# Side-chain replacements in a nanobody against a RimI-like acetylase

The starting design was a 118-residue nanobody modelled against a ribosomal protein S18 acetylase RimI-like enzyme from Tolumonas. All structures and binding effects here are computational estimates that only experiments could confirm.

Target sequence: MLSLMIIRAIKETDWPAILRIQNEVYPDIVPESEAVLRSKTKLGPTTCLTICDRQNNVAGYCLAHPWTQDPASLHSIYEMPSAPQLLYIHDMAIAPSYAGKRLGNRTLQYLQSWAKKHGYTTLSLVSLGQAVSYWQQHGFLHTGLQVDTDQYGEGASYMLKQI

Starting nanobody: QVQLQESGGGLVQAGGSLRLSCAASAAIFSNYAMGWYRQAPGKERAAAAAASTGGRTWAADSVKGRFTISRDNAKNTVYLQMNSLKPEDTAVYYCAALLIQFGSVDYWGQGTQVTVSS

Folding the sequences together gives this model.
């Protein structure tokens, strides 16, 4: 089963499935537009990923890119920073039909390997309140910095992992 | 201790119905999507249906139209209504509390046997 899933860069044909998965897994936040999500691929062309089976059915996606010490805002389009310091995980989501296959874990391992190969020693993200335990189990720690709870909801936290 | 408790399994003839229940602690129920997985003899455990905290539901293609998942927030209980049962539905059914964003399961029930005779 696990050997049948692949992780690859996002293709044009993946976007309808990516938008569907965003809506399925984030019922409590305003979904980001296609334009905003697509803009992340320009910041991270090799770290914006599709997880799919051998038939190209999309099981999940990840939007990650080099970034600065401060968290990015939701619903925003940015230019590449001049001196990125870490790999920022903007979004990672697994379709409910593919739950229980540890695909989030595999995707995070992929990103950690990519970061090490490219000289980054830190991963960062803003976790939704419900997701904090998942990221803590994978070695992410709270920073204590303020996050925009109007966008991210109650309990959201800016977290870092040293790799 | 016991954080998810399944009930309602048993023996049923093909074409029949069963309703599975899973009682959860309030902390689990309010913070997790709830789902049902099943493991048929000789096969891997597979997702059958799930319900988010917000009430959205999903069902696997093999059971779509026959199985319905629902949540009763007042009783901290999730149900699986299984109709038009087939011998292929014979499996141990497990309740699960999952982080739906990542498809990861933090808590499993002990399982309840469903046997569908032809």
């Amino acid at each position: 089963m696990l050997s049948l899933m692949i992780i690859r860069a996002i293709k044009e044909t993946d976007w309808p499935a990516i938008l569907r998965i965003q809506n399925e897994v984030y019922p409590d936040i305003v979904p980001e537009s296609e334009a905003v999500l697509r803009s992340k691929t320009k910041l991270g062309p090799t770290t914006c990923l599709t997880i799919c089976d051998r038939q190209n059915n999309v099981a999940g996606y990840c939007l990650a890119h080099p970034w600065t010490q401060d968290p990015a805002s939701l619903h925003s389009i940015y230019e590449m920073p001049s001196a990125p310091q870490l790999l920022y995980i903007h979004d990672m989501a697994i379709a409910p039909s593919y739950a229980g296959k540890r695909l989030g874990n595999r995707t995070l391992q992929y990103l950690q390997s990519w970061a090490k190969k490219h000289g980054y020693t830190t991963l960062s993200l803003v976790s939704l309140g419900q997701a904090v335990s998942y990221w803590q189990q994978h070695g992410f720690l709270h920073t204590g910095l303020q996050v925009d709870t109007d966008q991210y909801g109650e309990g959201a936290s800016y977290m870092l992992k040293q790799i | 201790q016991v954080q998810l408790q399944e009930s309602g399994g048993g023996l049923v003839q093909a074409g029949g119905s069963l309703r599975l229940s899973c009682a959860a602690s309030a902390a689990i129920f309010s913070n997790y999507a709830m789902g049902w997985y099943r493991q048929a003899p000789g096969k891997e455990r597979a997702a059958a249906a799930a319900a988010s905290t917000g009430g959205r539901t999903w069902a696997a293609d093999s059971v779509k139209g026959r199985f319905t998942i629902s949540r009763d927030n007042a009783k901290n209980t999730v149900y699986l209504q299984m109709n038009s049962l087939k011998p292929e539905d014979t499996a141990v059914y497990y309740c699960a509390a999952l982080l739906i964003q990542f498809g990861s399961v933090d808590y499993w029930g002990q399982g309840t046997q469903v046997t569908v005779s032809s």

Residues are numbered sequentially along each chain, without an antibody numbering scheme.

The binder's CDR3 loop supplied most of the contacts. Its Leu99 lay against target Tyr134, Ile100 against Pro96, and Phe102 against Ala131, Tyr134 and Trp135. Binder Gln101 hydrogen-bonded to Tyr26 and the Met92 backbone, and its own backbone paired with Ile94. Binder Gly103 made a backbone hydrogen bond with target Gly100. In CDR2, Arg56 reached target Asn23 and Pro27, while Trp58 covered Pro96 and Ser97.

Each candidate was made from, and compared with, the best design so far, called the parent.

## Asn31 to Ser and Asp106 to Gly

Replacing Asn31 with Ser and Asp106 with Gly reduced predicted binding. In the parent, Asn31 in CDR1 only grazed target Gln130, and Asp106 in CDR3 grazed Ser133 and Gln137. The candidate could not be placed reliably, and such faint contacts did not explain the decline. Neither replacement was kept.

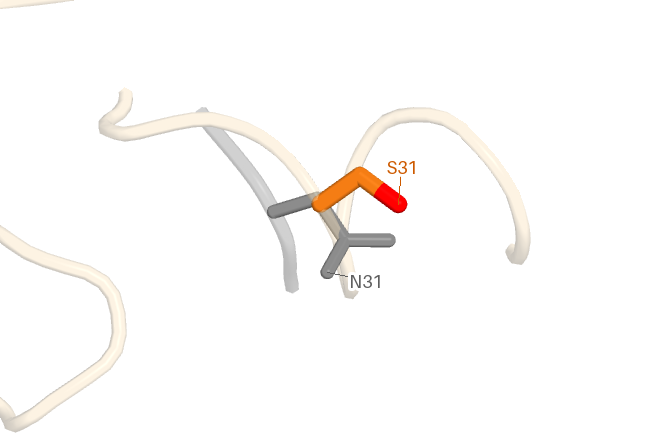
Asn31 to Ser, with the old side chain gray and the new one orange; target residues, blue in the close-ups, are too distant to appear here. These views use one predicted model apiece and draw its polar contacts as dashes; a bond that most other predictions lack is treated as absent in the text.

## Thr53 to Ala and Gln101 to Gly

With Ala for Thr53 and Gly for Gln101, the candidate was predicted to bind far more weakly, and its position was uncertain. Thr53 had merely brushed target Asp28 and Gln130, whereas Gln101 had bonded to Tyr26 and Met92. Glycine has no side chain to make those bonds, so it was the likelier cause. The parent stayed.

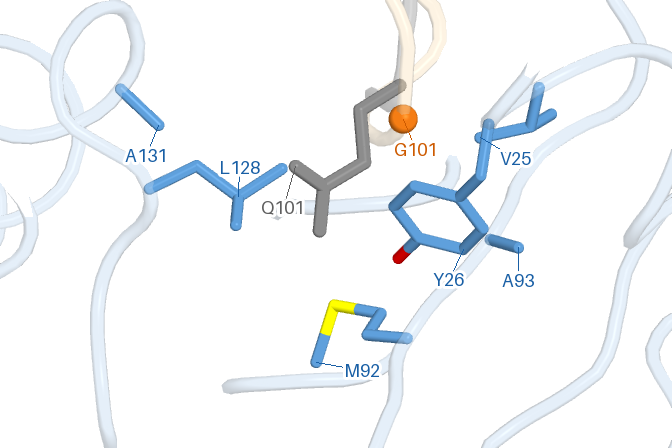
Gln101 to Gly near target Val25, Tyr26 and Met92.

## Arg56 to His and Ile100 to Trp

Changing Arg56 to His and Ile100 to Trp improved predicted binding. His56 still touched target Pro27 but lost arginine's contacts with Asn23. Trp100 traded isoleucine's contact with Pro96 for packing on Val25 and a hydrogen bond to the Glu24 backbone, and binder Gln101 also came against Val25.

Tryptophan combines a broad nonpolar face with a hydrogen-bond donor, which may suit this helical stretch, although its effect was not isolated. Both replacements were carried forward.

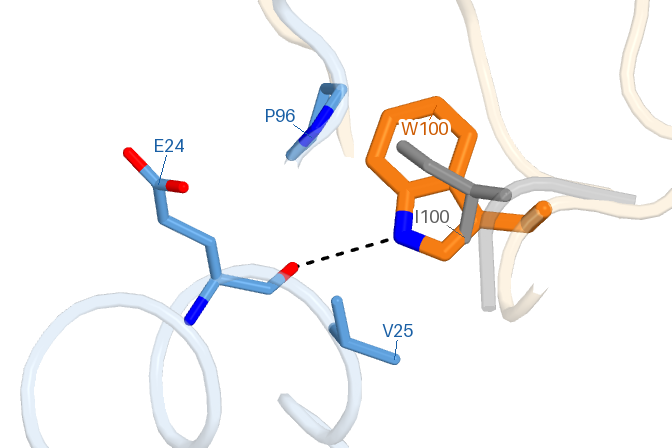
Ile100 to Trp beside target Glu24, Val25 and Pro96.

## Leu98 to Ile and Phe102 to Ile

Isoleucine in place of both Leu98 and Phe102 was predicted to impair binding. Either residue at 98 only skimmed target Ala99. Phe102 by now touched target Met92, Ala131, Tyr134 and Trp135, but Ile102 reached only the two aromatic residues. The shorter, branched side chain probably underfilled this hydrophobic patch. The candidate was dropped.

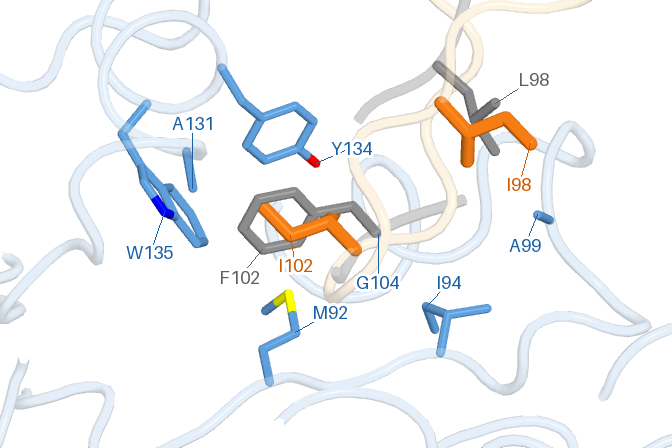
Phe102 to Ile and Leu98 to Ile, with target Met92, Ala99, Ala131, Tyr134 and Trp135.

## Leu99 to Trp and Asp106 to Glu

The candidate carrying Leu99 to Trp and Asp106 to Glu was predicted to bind more tightly. Trp99 kept leucine's contact with target Tyr134, and also packed against and hydrogen-bonded to Ser133. Glu106 preserved a hydrogen bond to Gln137 that Asp106 made in this parent. The new contacts pointed to tryptophan's larger ring, without excluding a contribution from glutamate. This became the parent.

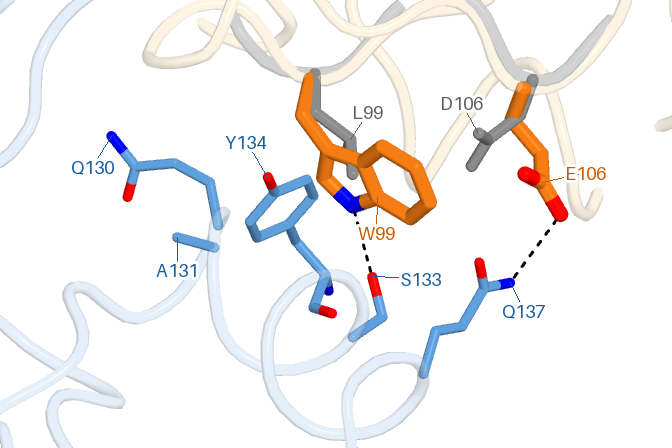
Leu99 to Trp and Asp106 to Glu along target Ser133, Tyr134 and Gln137.

## Phe102 to Ser and Ser104 to Pro

Phe102 to Ser together with Ser104 to Pro sharply reduced predicted binding, leaving no dependable model of the complex. Both original residues had rested on target Tyr134. Serine removed the ring that filled the hydrophobic patch, and proline may also have constrained the CDR3 backbone unfavorably. Both were discarded.

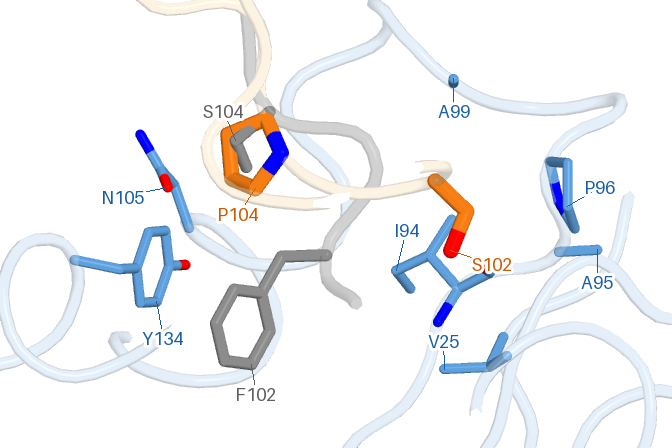
Phe102 to Ser and Ser104 to Pro, laid onto the parent's pose, near target Ile94, Asn105 and Tyr134.

## Leu98 to Phe

On its own, Leu98 to Phe was predicted to improve binding. Leucine had just grazed target Ala99, and phenylalanine made no consistent target contact, but binder Ser104 gained a hydrogen bond to target Asn105. The benefit may therefore have been indirect, with the ring supporting a favorable CDR3 shape. Phe98 was retained.

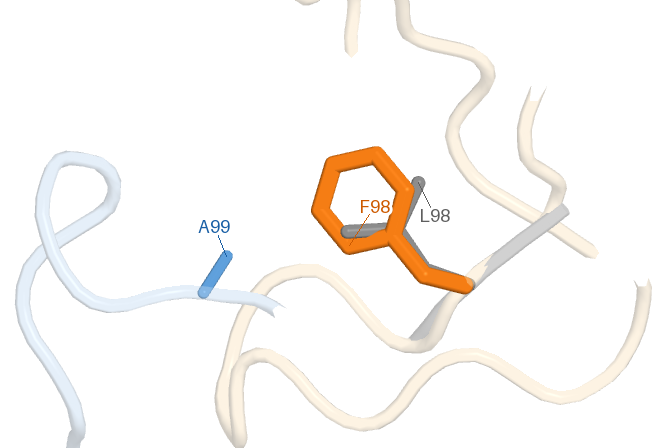
Leu98 to Phe near target Ala99.

## Trp99 to Phe and Gly103 to Leu

After Trp99 to Phe and Gly103 to Leu, the nanobody was predicted to bind much worse and had no well-defined placement. Trp99 had covered target Ser133, Tyr134 and Gln137, and phenylalanine lacks the donor for its bond to Ser133. Leucine added bulk where Gly103 approached target Gly100 backbone to backbone. Either could have mattered, and neither was kept.

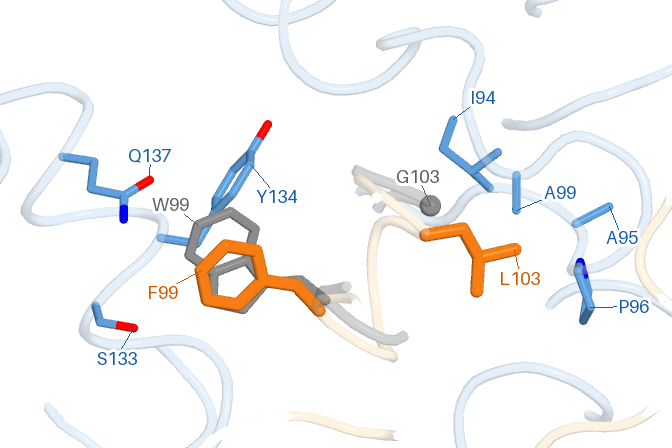
Trp99 to Phe and Gly103 to Leu, with target Ile94, Ala99, Ser133, Tyr134 and Gln137.

## Gln101 to Glu and Phe102 to Pro

Substituting Glu for Gln101 and Pro for Phe102 greatly reduced predicted binding. Glu101 still lay against target Val25 and Tyr26 and paired with the Ile94 backbone, but its hydrogen bonds to Tyr26 and Met92 were gone. Unlike glutamine, a charged glutamate cannot donate to a backbone carbonyl. Pro102 touched only Tyr134, and binder Ser104 lost its bond to Asn105. The parent was unchanged.

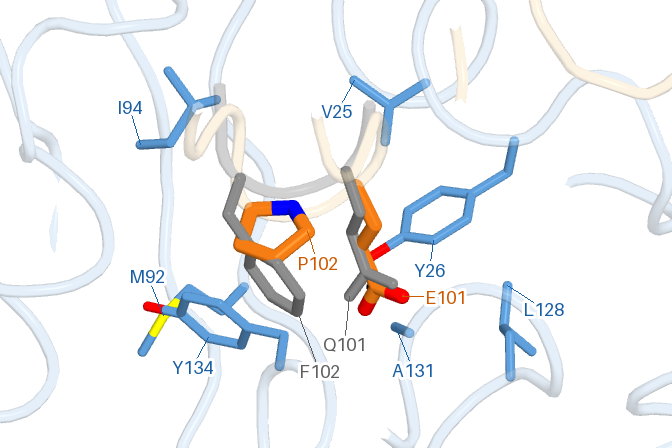
Gln101 to Glu and Phe102 to Pro among target Tyr26, Met92, Ile94 and Tyr134.

## Gln101 to Glu and Phe102 to Leu

Pairing Gln101 to Glu with Phe102 to Leu gave a candidate predicted to bind more weakly. Glu101 again lacked the bonds to target Tyr26 and Met92, though it reached Leu128 and bonded to Gln130. Leu102 held Met92, Tyr134 and Trp135 but missed Ala131, and binder Ser104 again lost Asn105.

The decline was milder than with proline beside the same glutamate, suggesting that fuller hydrophobic packing at 102 helped. This candidate was also set aside.

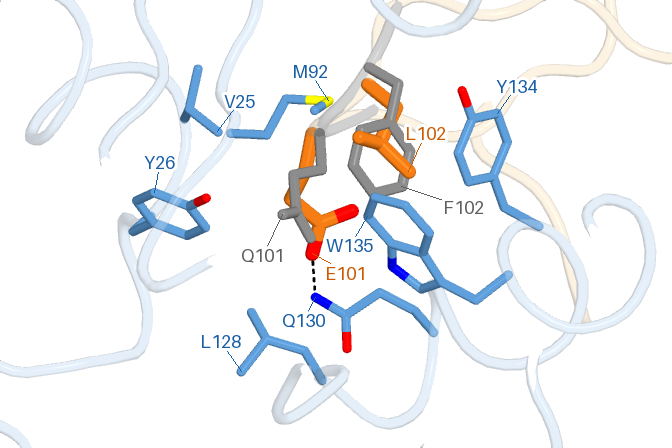
Gln101 to Glu and Phe102 to Leu, with target Tyr26, Met92, Gln130, Tyr134 and Trp135.

## Phe102 to Gly and Gly103 to Ser

The replacements Phe102 to Gly and Gly103 to Ser were predicted to impair binding severely. No trustworthy bound arrangement emerged. Glycine left nothing to cover target Met92, Ala131, Tyr134 and Trp135, while serine may have disturbed the close approach to target Gly100. The parent remained.

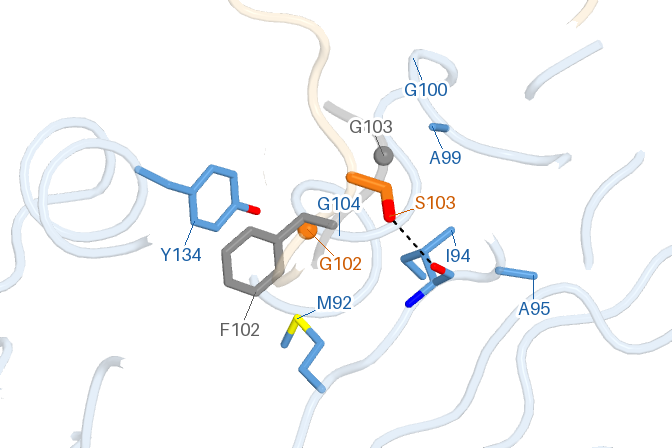
Phe102 to Gly and Gly103 to Ser near target Met92, Gly100 and Tyr134.

## Gln101 to Asp and Glu106 to Gln

With Gln101 changed to Asp and Glu106 to Gln, predicted binding was much reduced. Gln106 kept the bond to target Gln137. The shorter, charged Asp101 retained Val25 and Ile94 and bonded to Gln130, but lost Tyr26 and Met92. Binder Trp99 also slipped off Gln137. As with glutamate, a bond to Gln130 seemed a poor exchange for glutamine's contacts. Neither replacement went forward.

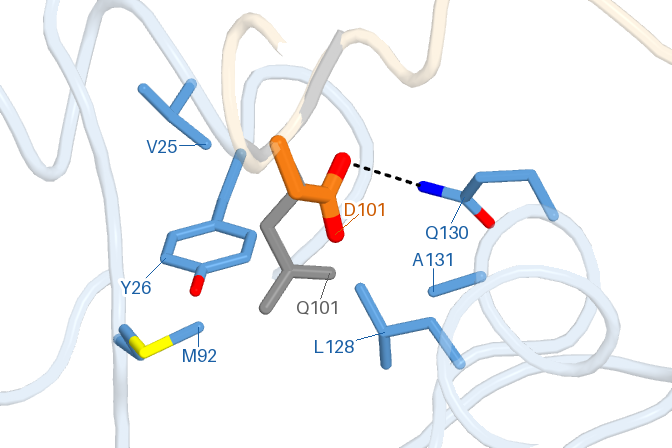
Gln101 to Asp beside target Val25, Tyr26, Met92 and Gln130.

## Gln101 to Trp and Ser104 to Leu

Introducing Trp for Gln101 and Leu for Ser104 was predicted to make binding worse. Packing broadened, with Trp101 adding target Leu128, Gln130 and Ala131, and Leu104 touching target Arg102, Asn105 and Tyr134. However, position 101 lost its hydrogen bonds to Tyr26 and Met92, and position 104 lost its bond to Asn105.

Binder Trp99 and Trp100 also lost their bonds to Ser133 and Glu24. The extra bulk may have shifted the loop, and the candidate was dropped.

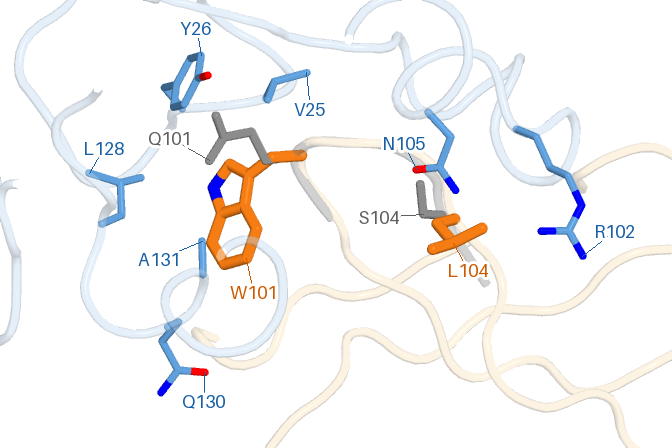
Gln101 to Trp and Ser104 to Leu, with target Tyr26, Arg102, Asn105, Leu128 and Gln130.

## Asn31 to Ser and Ser52 to Thr

Asn31 to Ser combined with Ser52 to Thr was predicted to bind better. Ser31 brushed target Gln130 as asparagine had, and neither residue at 52 in CDR2 touched the target consistently, so the contacts did not explain the gain. Ser31 had earlier appeared in a losing pair on another parent, a reminder that paired results cannot be assigned to one member. Both replacements were adopted.

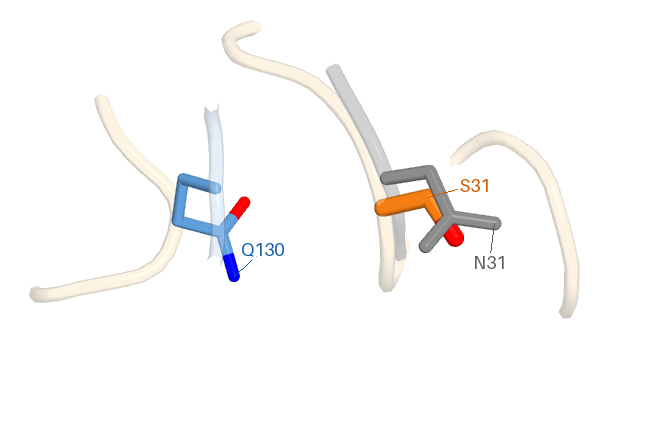
Asn31 to Ser near target Gln130.

## Phe102 to Ile and Gly103 to Glu

Predicted binding with Phe102 to Ile and Gly103 to Glu was greatly reduced. Ile102 touched target Gly104 and Tyr134 but lost Met92, Ala131 and Trp135. Glu103 kept the backbone bond to target Gly100 while pressing against Ile94, Pro96 and Ala99, nonpolar company that probably suited its charge poorly. Binder Glu44 gained a bond to target Ser3, but the candidate was not kept.

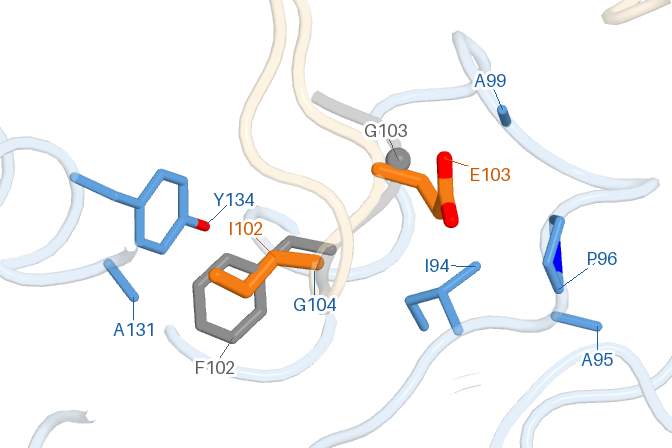
Phe102 to Ile and Gly103 to Glu among target Ile94, Pro96, Ala99, Gly104 and Tyr134.

## Ser31 to Thr and Tyr32 to Phe

Ser31 to Thr and Tyr32 to Phe left predicted binding about the same. Position 31 moved its faint contact from target Gln130 to Ser133, and Phe32 gave up tyrosine's slight contact with both. The bond from binder Glu44 to target Ser3 appeared here too. These peripheral CDR1 contacts seemed to matter little, and the parent stayed.

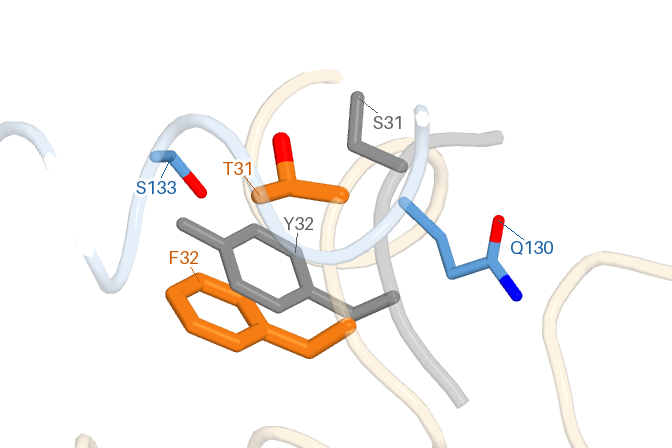
Ser31 to Thr and Tyr32 to Phe near target Gln130 and Ser133.

## Trp58 to Val

The single replacement Trp58 to Val was predicted to weaken binding. Tryptophan had spanned target Pro96 and Ser97, whereas valine reached only Pro96. Aromatic rings stack well against proline, and the smaller side chain probably covered too little of this loop. Trp58 was kept.

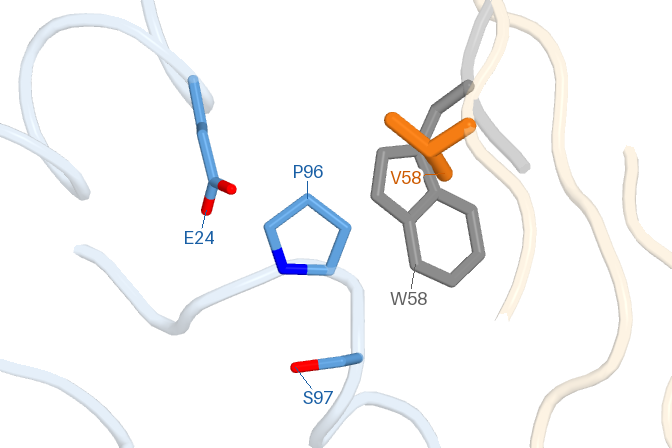
Trp58 to Val beside target Pro96 and Ser97.

## Ser30 to Tyr and Phe102 to Ser

A candidate with Ser30 to Tyr and Phe102 to Ser was predicted to bind far more weakly. Tyr30 lost serine's marginal contact with target Gln130. Ser102 made a backbone bond with target Gly104 but packed only against Tyr134. Binder Trp99, Ser104 and Glu106 lost contacts with Ser133, Tyr134 and Gln137 respectively, suggesting that the phenylalanine had steadied its neighbors along that helix. The parent stood.

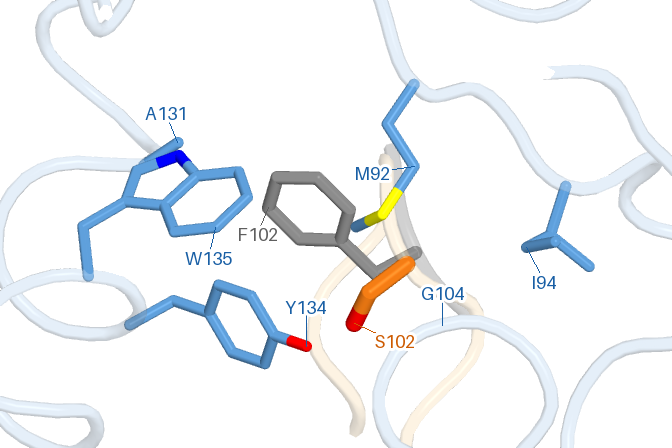
Phe102 to Ser, with target Met92, Gly104, Ala131, Tyr134 and Trp135.

## The resulting design

The best design carried Ser31, Thr52, His56, Phe98, Trp99, Trp100 and Glu106, and was predicted to bind far better than the start. Its confidently modelled interface also included framework contacts, with Tyr37 against target Ala99 and Glu44 in a salt bridge with target Lys101.

Final sequence: QVQLQESGGGLVQAGGSLRLSCAASAAIFSSYAMGWYRQAPGKERAAAAAATTGGHTWAADSVKGRFTISRDNAKNTVYLQMNSLKPEDTAVYYCAAFWWQFGSVEYWGQGTQVTVSS

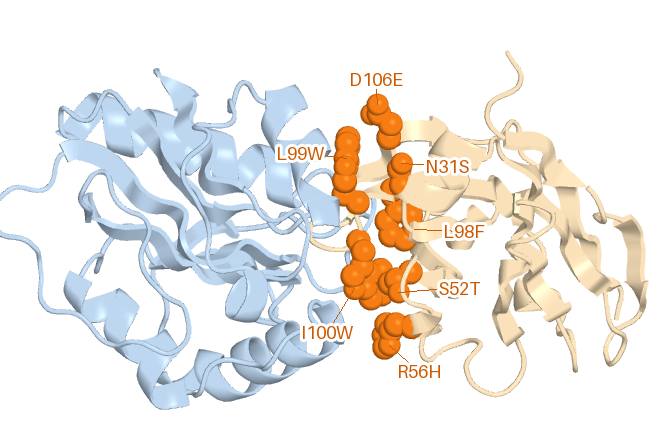
The final complex, with the target pale blue, the binder pale orange and side chains that differ from the start as orange spheres.

## What the predictions favor

The predictions favor a CDR3 centered on Gln101, Phe102 and Gly103. Position 101 appears to need a neutral amide that bonds to target Tyr26 and Met92, position 102 an aromatic ring against Met92, Ala131, Tyr134 and Trp135, and position 103 a glycine beside target Gly100. Every candidate that altered these positions fared worse, although each carried two replacements.

Around that center, the models favor tryptophans that both pack and hydrogen-bond, at 99 against target Ser133 and Tyr134 and at 100 against Glu24 and Val25. Single replacements support Trp58 over the target's Pro96 loop and Phe98 as an apparently indirect support. A small polar residue at 104 and a hydrogen-bonding partner for target Gln137 at 106 fit the same picture.

The changes to avoid are acids or glycine at 101, smaller side chains at 58 or 102, added side chains at 103, and bulk that gains packing at the cost of established hydrogen bonds.